# Editing a minibinder against a family I36 peptidase inhibitor

The target is a protein of peptidase inhibitor family I36, or possibly one domain of it.

Target sequence: MKALLRTAGIVTIASASVLTGVTAAQAAPACSTARVCLYDNYWFTGTQRTYNWVASYVGDAANDKASSIVIGPAANVQSPYVYLYRDLNYSGHAVIFRGGNAVNDLRGVSMYAGVNWDDEISSIWG

Starting binder sequence: MKELEFLKEALKLASNITKREDGIFVRYRFTIKADEIRKIRKKYGLKIKEIQKTKDGNVVEVLEADEDGKTNIVYEINKKTGKAEAEFLIKKQ

A model of the two together, with the target as the first chain:
Amino acid sequence: MKALLRTAGIVTIASASVLTGVTAAQAAPACSTARVCLYDNYWFTGTQRTYNWVASYVGDAANDKASSIVIGPAANVQSPYVYLYRDLNYSGHAVIFRGGNAVNDLRGVSMYAGVNWDDEISSIWG
Amino acid sequence: MKELEFLKEALKLASNITKREDGIFVRYRFTIKADEIRKIRKKYGLKIKEIQKTKDGNVVEVLEADEDGKTNIVYEINKKTGKAEAEFLIKKQ
């Protein structure tokens, strides 16, 4: 067995490029037309889950975990807007995004005074 | 409610009006002069929650919604034409 870890330069170089990508102003990753892509960490990292523009519940695994999002392009829909709801079944406070928008950090999106949208998304209407 | 009064007055001045049932919601879409929809918003005391800008340079005004999500109002203003494309989403129940 070759000790690849003992060939110091090669493995280290590959690892360093990932850290550099995090600090750059990056374009949001693609999200499919008429879909919403939820990420459970900031800057489009962590577990991605993809939904239609209509989802009565994002599921226990994604509920209250989204920290960044990408809204896919609008197509074959009657409206360019998607509505993200705090509560199940399209209820409670909503935030509205146009298709093609992305939010790298939901802490920057106000729901009401002192409360942001980080870890709050539960349902989707569009 | 003030959101419904907003809608009634806006529709009197609007063109290209569509009303469609969309699941548990009714969705109105219409075209209206930007200065008219802004005036009606102010008349009924509806506050702007967020202003967004599109890639084409249009201005999106997202209005503050009620806590139960019964109504949502958004309109996109094209500064070149002076017209707004508006959407009013309301729960049926």
């Amino acid at each position: 067995m070759k000790a690849l870890l003992r060939t110091a330069g090669i493995v280290t170089i590959a690892s360093a490029s990932v850290l550099t990508g995090v600090t750059a102003a990056q374009a949001a990753p693609a999200c499919s037309t008429a879909r919403v892509c939820l990420y459970d960490n900031y800057w489009f990292t962590g577990t991605q889950r993809t939904y239609n523009w209509v989802a009565s519940y994002v599921g226990d695994a994604a509920n209250d975990k989204a920290s960044s999002i990408v809204i896919g392009p609008a197509a074959n829909v009657q409206s360019p807007y998607v509505y993200l709801y705090r509560d199940l079944n399209y209820s409670g406070h909503a935030v509205i995004f146009r298709g093609g928008n992305a939010v790298n950090d939901l802490r920057g999106v106000s729901m009401y005074a002192g409360v942001n949208w980080d870890d709050e998304i539960s349902s989707i209407w569009g | 409610m003030k959101e419904l009064e907003f809608l009634k007055e806006a529709l009197k001045l609007a063109s290209n009006i569509t009303k469609r049932e969309d699941g548990i919601f009714v969705r109105y879409r219409f075209t209206i002069k930007a200065d008219e929809i802004r005036k009606i918003r102010k008349k009924y005391g509806l506050k702007i929650k967020e202003i967004q800008k599109t890639k084409d340079g249009n201005v999106v005004e997202v209005l503050e919604a009620d806590e139960d999500g019964k109504t949502n109002i958004v309109y996109e203003i094209n500064k070149k034409t002076g017209k707004a494309e508006a959407e009013f989403l309301i729960k049926k129940q």

Every structure and effect described here is computed rather than measured.

## D68S

Against the target, D68S makes for a binder predicted to be about as good as the parent, the best design so far. This binder loop position only grazes target Gly92, whether it holds aspartate or serine, so its charge seems to matter little. The starting design remains the parent.

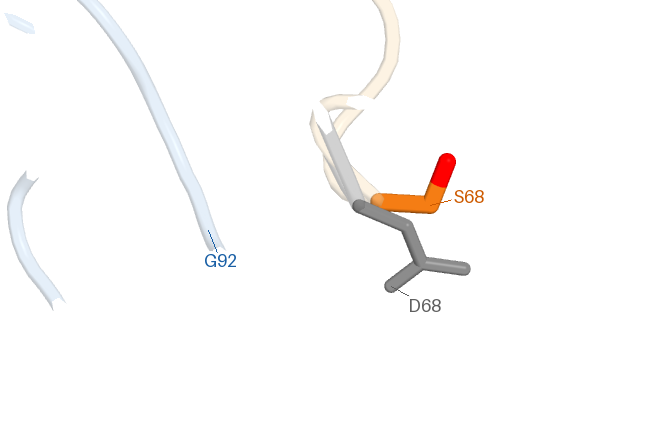
D68S beside target Gly92, with the old side chain gray, the new one orange and the target's residues blue. Throughout, dashed lines are the polar contacts of just the one model drawn; the text counts only contacts that most of the models share.

## E87D

With E87D, predicted affinity falls sharply. Glu87, on the binder's sixth strand, hydrogen-bonds to target Ser79 and Tyr83 and lies against Tyr81, whereas the mutant cannot be placed reliably on the target. Aspartate keeps the charge but is one methylene shorter, which suggests that reach is essential. Glu87 stays.

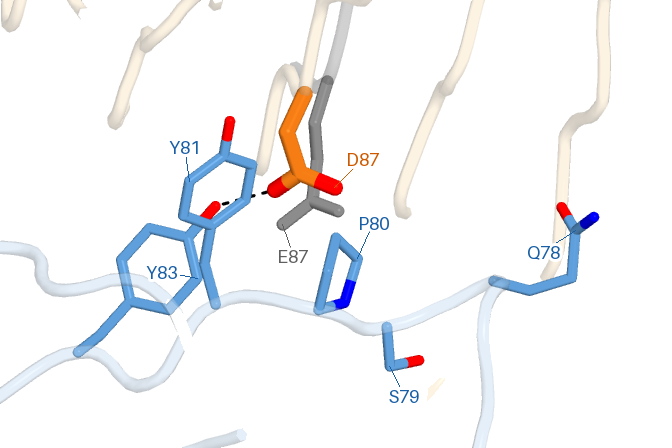
E87D with target Gln78, Ser79, Pro80, Tyr81 and Tyr83.

## Q52H

The binder bearing Q52H is expected to engage the target about as tightly as the parent does. Gln52, on the third strand, hydrogen-bonds to the backbone of target Ile96, while histidine finds no lasting partner. Binder Lys49 also loses its bond to target Met111, but binder Thr54 gains contact with target Arg98, perhaps in compensation. The edit is not adopted.

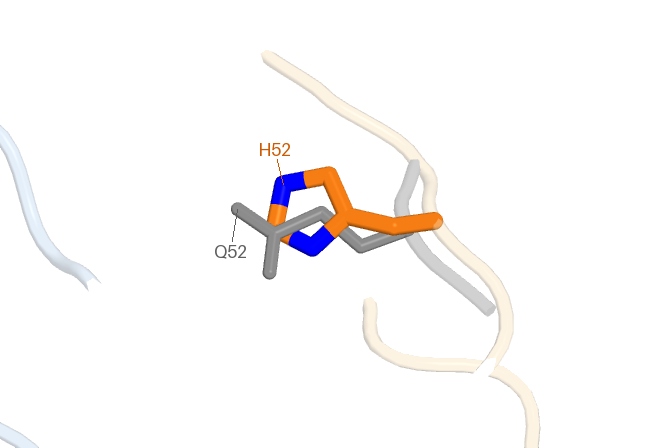
Q52H, with the parent laid onto the mutant's pose and no target residue near enough to draw.

## E76N

From what the model says, E76N likely diminishes binding. Glu76, on the binder's fifth strand, forms a salt bridge with target Arg98 and a hydrogen bond with Tyr81. Asparagine, shorter and neutral, only brushes them, which probably explains the loss. Binder Lys49 also trades the backbone of target Ser110 and Met111 for that of Ala94. Glu76 is retained.

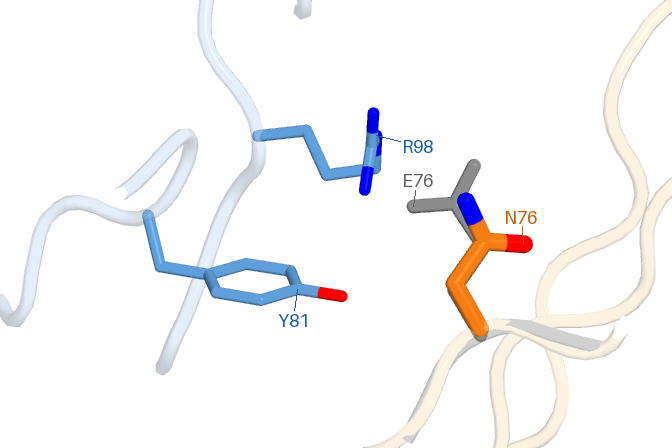
E76N with target Tyr81 and Arg98, the parent laid onto the mutant's pose.

## G23E

The predicted effect of G23E on binding is an improvement. Gly23, in a binder loop, skims target Trp125, and glutamate makes no persistent contact. The binder settles differently, adding contact between its Glu87 and target Tyr83, while its Asp22, Lys49 and Val62 lose contacts with target Trp125, Met111 and Ile96, respectively. Replacing a flexible glycine may restrain the loop, but the contacts do not clearly explain the gain. This mutant becomes the parent.

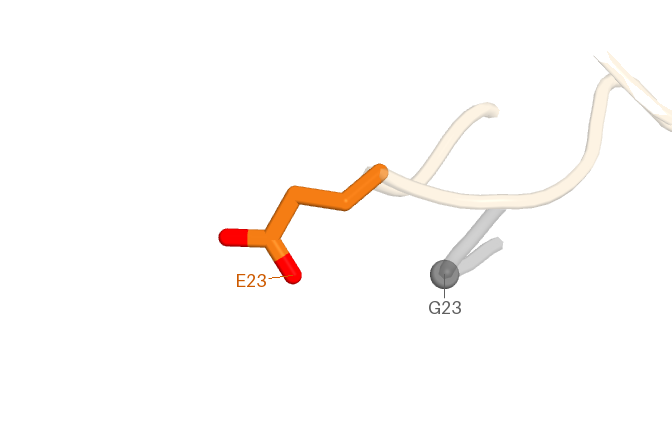
G23E, with the parent laid onto the mutant's pose and no target residue near enough to draw.

## R29M/E87K

Here R29M/E87K greatly lowers predicted binding. In the parent, second-strand Arg29 rests on target Ser79, and Glu87 bonds to target Ser79 and Tyr83. The mutant has no dependable bound arrangement. Lysine cannot accept hydrogen bonds as a carboxylate does, making it the likelier cause, though the edits are not tested separately. Both are discarded.

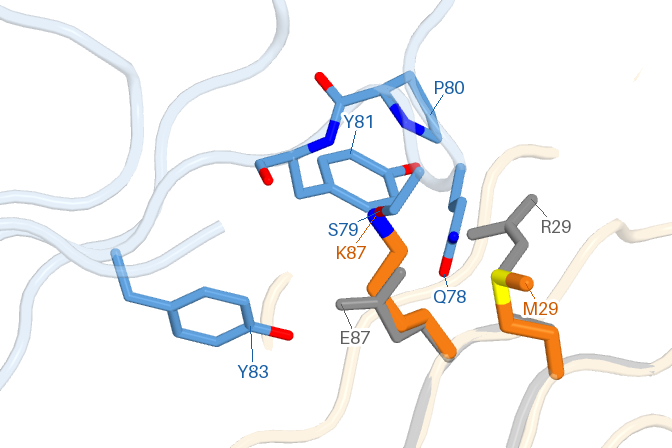
R29M/E87K laid onto the parent's pose, with target Gln78, Ser79, Pro80, Tyr81 and Tyr83.

## F25E/I51G

F25E/I51G makes for a worse binder in the model. Phe25, on the second strand, nestles against target Tyr85, Tyr90 and Trp125. Glutamate touches and hydrogen-bonds to Trp125 but abandons both tyrosines. Binder position 51 has no regular target contact before or after, although glycine could loosen the third strand. Either edit may outweigh the contacts that binder Gln52 and Val62 gain, and neither is kept.

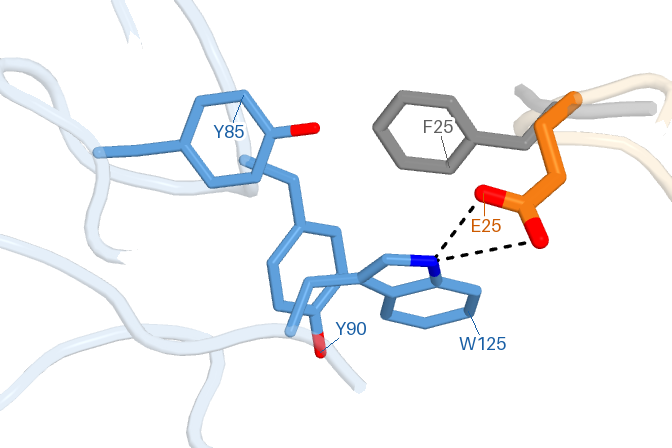
The F25E edit with target Tyr85, Tyr90 and Trp125.

## F25L/V60I

With F25L/V60I, affinity for the target will probably decrease. Leucine at binder position 25 holds on to target Tyr90 and Trp125 but misses Tyr85, suggesting that it covers this aromatic patch less well than a ring does. On the fourth strand, Val60 grazes target Tyr81, and isoleucine adds only a glancing touch of Arg98. New contacts from binder Arg20 and Lys91 do not rescue the pair, which is dropped.

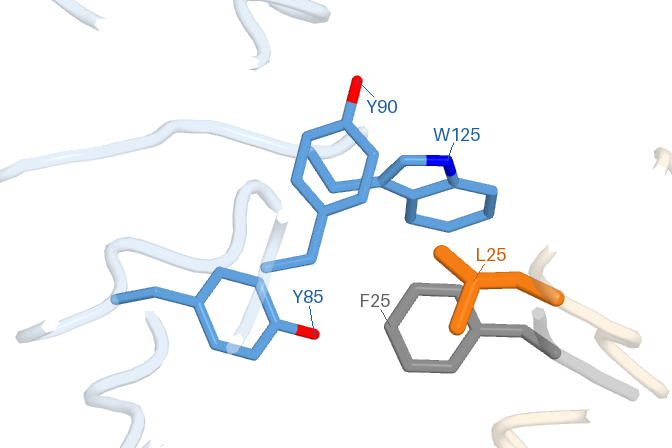
The F25L edit with target Tyr85, Tyr90 and Trp125.

## E50V/E87K

The binder bearing E50V/E87K is predicted to engage the target far less tightly than the parent does, and no convincing complex emerges. Glu50, on the binder's third strand, has no stable target contact to lose, whereas Glu87 has its bonds to target Ser79 and Tyr83. Suspicion again falls on the lysine, and the parent stands.

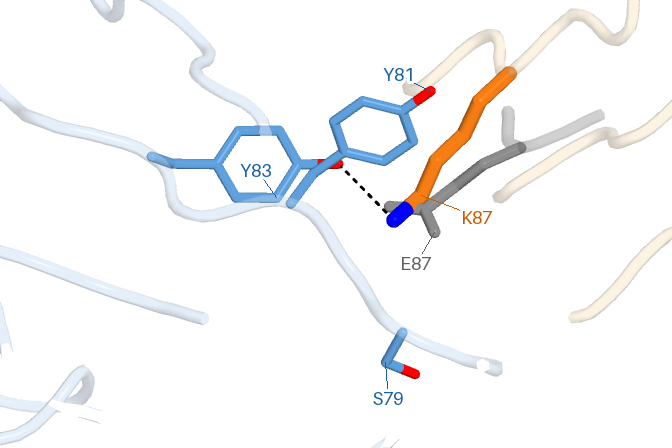
The E87K edit with target Ser79, Tyr81 and Tyr83.

## N72L/V74Y

According to the model, N72L/V74Y likely weakens binding severely. Both edits lie on the binder's fifth strand. Leucine touches target Tyr83 as Asn72 does, and tyrosine extends Val74's contact with target Tyr81 to Ile96. However, the binder moves, and its Glu87 loses hold of target Ser79 and Tyr81. The added bulk plausibly pushes that anchor out of register. Neither edit is retained.

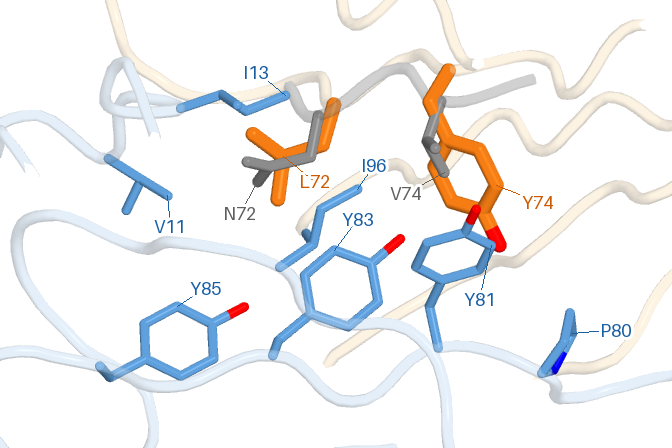
N72L/V74Y with target residues including Tyr81, Tyr83, Tyr85 and Ile96.

## R29F/E50K

The computed effect of R29F/E50K on binding is a reduction. Phenylalanine at binder position 29 leans on target Ser79 as arginine does, and the new Lys50 gains a hydrogen bond to the backbone of target Ile96. These contacts do not account for the decline, although both edits change charge. The parent is unchanged.

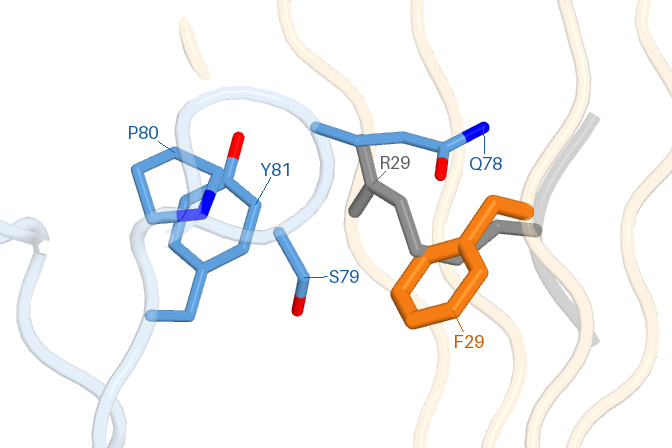
The R29F edit with target Gln78, Ser79, Pro80 and Tyr81.

## F25Y/E87Y

Here F25Y/E87Y lowers expected binding drastically, leaving the binder without a credible position on the target. One edit adds a hydroxyl to the ring facing target Tyr85, Tyr90 and Trp125. The other puts a bulky ring in place of the carboxylate that bonds to target Ser79 and Tyr83. The second could suffice, so tyrosine at binder position 25 cannot be judged alone. Both are set aside.

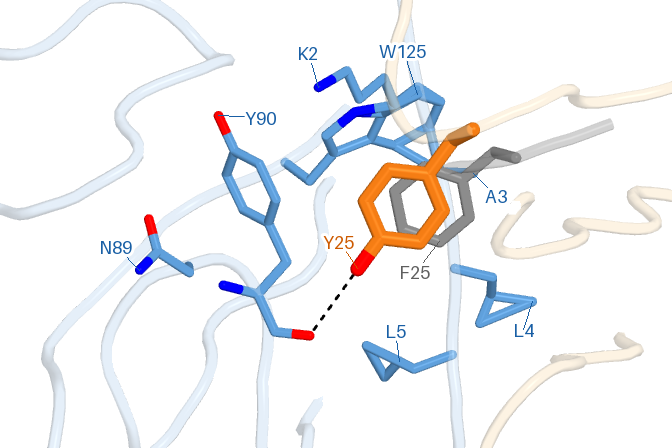
The F25Y edit with target residues including Asn89, Tyr90 and Trp125.

## R29Q

R29Q makes for a better binder in the prediction. Where Arg29 simply rests on target Ser79, glutamine hydrogen-bonds to the backbone of Gln78 in the same loop. Binder Arg27 now lies against that glutamine, and binder Gln52 gains contact with target Phe97 and a bond to the Arg98 backbone. A shorter, neutral amide appears to suit the loop's exposed backbone. This mutant is the new parent.

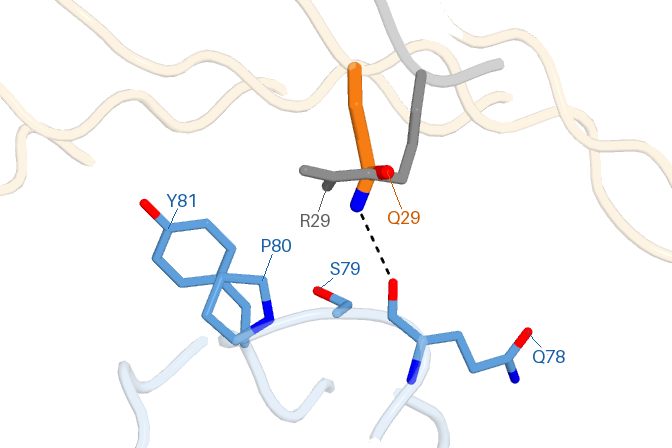
R29Q with target Gln78, Ser79, Pro80 and Tyr81.

## R27H

With R27H, affinity is expected to drop. Arg27, on the binder's second strand, lies against target Gln78 and Trp125 and hydrogen-bonds to the Gln78 backbone. Histidine keeps only Trp125, probably because it is too short to span both sites. Binder Gln52 also lets go of target Phe97 and Arg98. Arg27 stays.

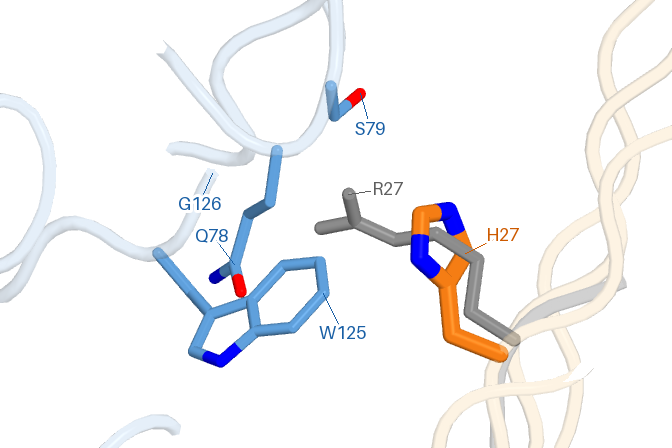
R27H with target Gln78, Ser79, Trp125 and Gly126.

## R20W/F25W

The binder bearing R20W/F25W is modelled as engaging the target much less tightly than the parent does. On its first strand, Arg20 hardly reaches target Gln78, while the replacement tryptophan meets target Trp125. Binder Trp25 keeps target Tyr90 and Trp125 but loses Tyr85, and binder Ile24 parts from Tyr90. Two large indoles may crowd this patch, though their individual effects are unresolved. The pair is dropped.

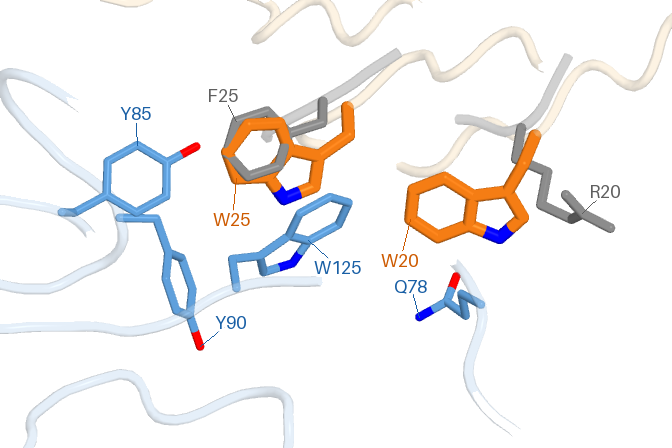
R20W/F25W with target Gln78, Tyr85, Tyr90 and Trp125.

## E50L/E87R

The model indicates that E50L/E87R likely diminishes binding. Binder Glu50 only skirts target Ile96 and Phe97, whereas leucine packs against Phe97 and Val109. Arginine at binder position 87 gives up the bonds to target Ser79 and Tyr83, instead bonding to the Gln78 backbone and touching Pro80 and Tyr81. Binder Arg27 and Gln29 lose contacts with that same glutamine, suggesting competition for it. A positive charge at 87 thus permits a modelled complex here, but neither edit is kept.

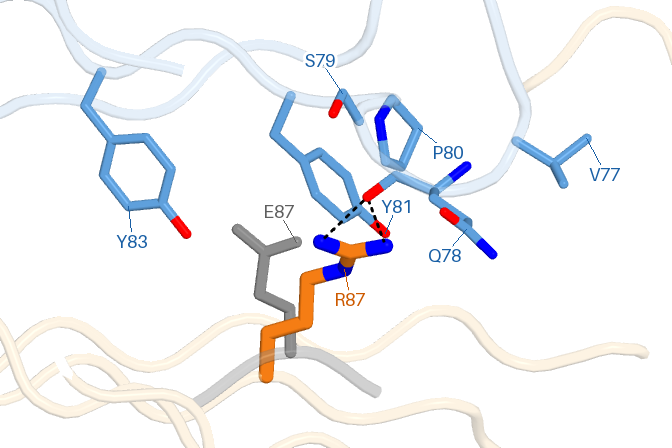
The E87R edit with target residues including Gln78, Ser79, Pro80, Tyr81 and Tyr83.

## E50N/K53E

Judged against the parent, the predicted effect of E50N/K53E is an improvement. Both edits are on the binder's third strand. Asn50 lacks even Glu50's faint contacts with target Ile96 and Phe97, and position 53 only brushes target Asn101 as either lysine or glutamate. The contacts offer no explanation, and neither edit can take sole credit. Both pass into the new parent.

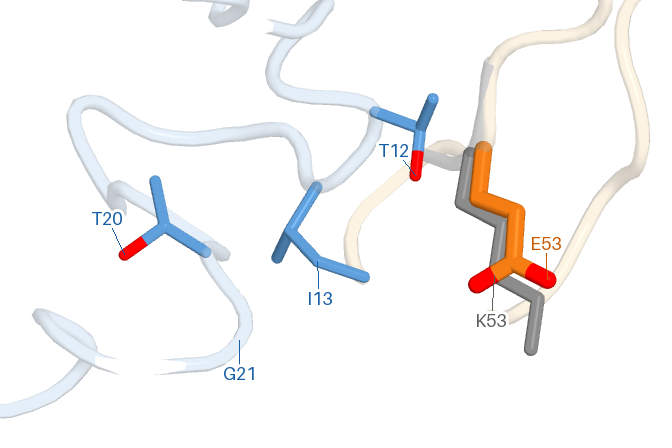
The K53E edit with target Thr12, Ile13, Thr20 and Gly21.

## K49M

Here K49M lowers computed binding. Lys49, on the binder's third strand, hydrogen-bonds to the backbone of target Met111. Methionine has no donor group and settles against target Val95 instead. That contact, and another gained between binder Val74 and target Ile96, apparently cannot replace the polar link. Lys49 stays.

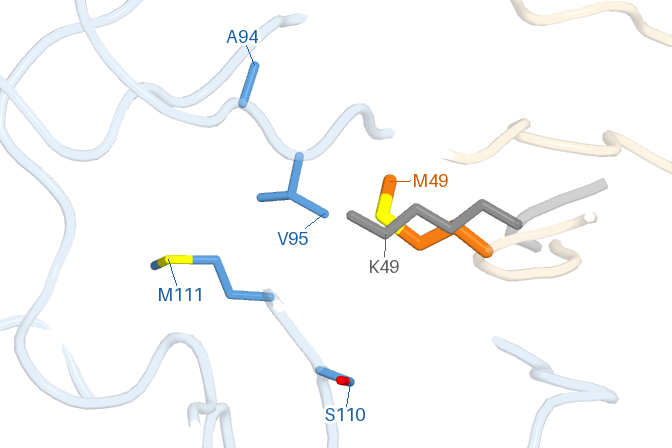
K49M with target Ala94, Val95, Ser110 and Met111.

## What the target wants from a binder

The best design carries G23E/R29Q/E50N/K53E. It is predicted to bind far better than the starting design, and its interface is modelled with confidence.

Final binder sequence: MKELEFLKEALKLASNITKREDEIFVRYQFTIKADEIRKIRKKYGLKIKNIQETKDGNVVEVLEADEDGKTNIVYEINKKTGKAEAEFLIKKQ

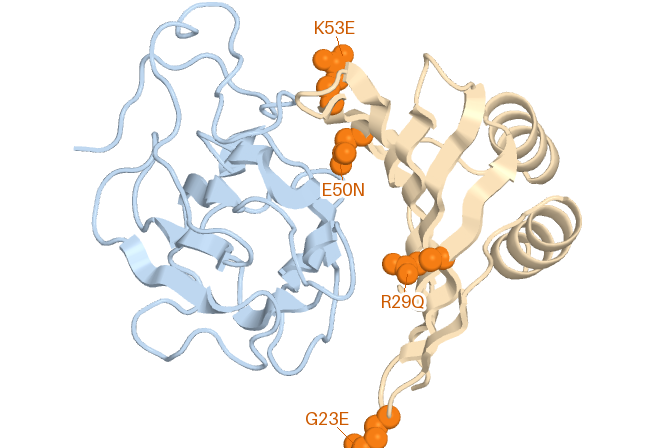
The final complex, with the target pale blue, the binder pale orange and side chains that differ from the start as orange spheres.

The predictions favor glutamate at binder position 87 above all, reaching target Ser79 and Tyr83, and a second glutamate at 76 to pair with target Arg98. They also favor hydrogen-bond donors facing exposed target backbone: binder Arg27 and Gln29 at Gln78, and binder Lys49 at Met111. Binder Gln52 bonds to target Ile96, Arg98 and Asn101, although histidine is tolerated there in the starting design.

For packing, the predictions favor phenylalanine at binder position 25, against target Tyr90 and Trp125, and the compact Asn72 and Val74, against target Tyr83 and Tyr81. The evidence at these three positions comes only from paired edits. Binder Glu23 and the Asn50/Glu53 pair are favored too, for reasons the contacts leave open.

The changes to avoid, on these predictions, are replacing either anchoring glutamate, even conservatively, shortening binder Arg27, removing the amine of binder Lys49, and adding bulk at both 72 and 74 or both 20 and 25. Extra contacts bring no predicted gain in the mutants that also disturb the binder's polar anchors.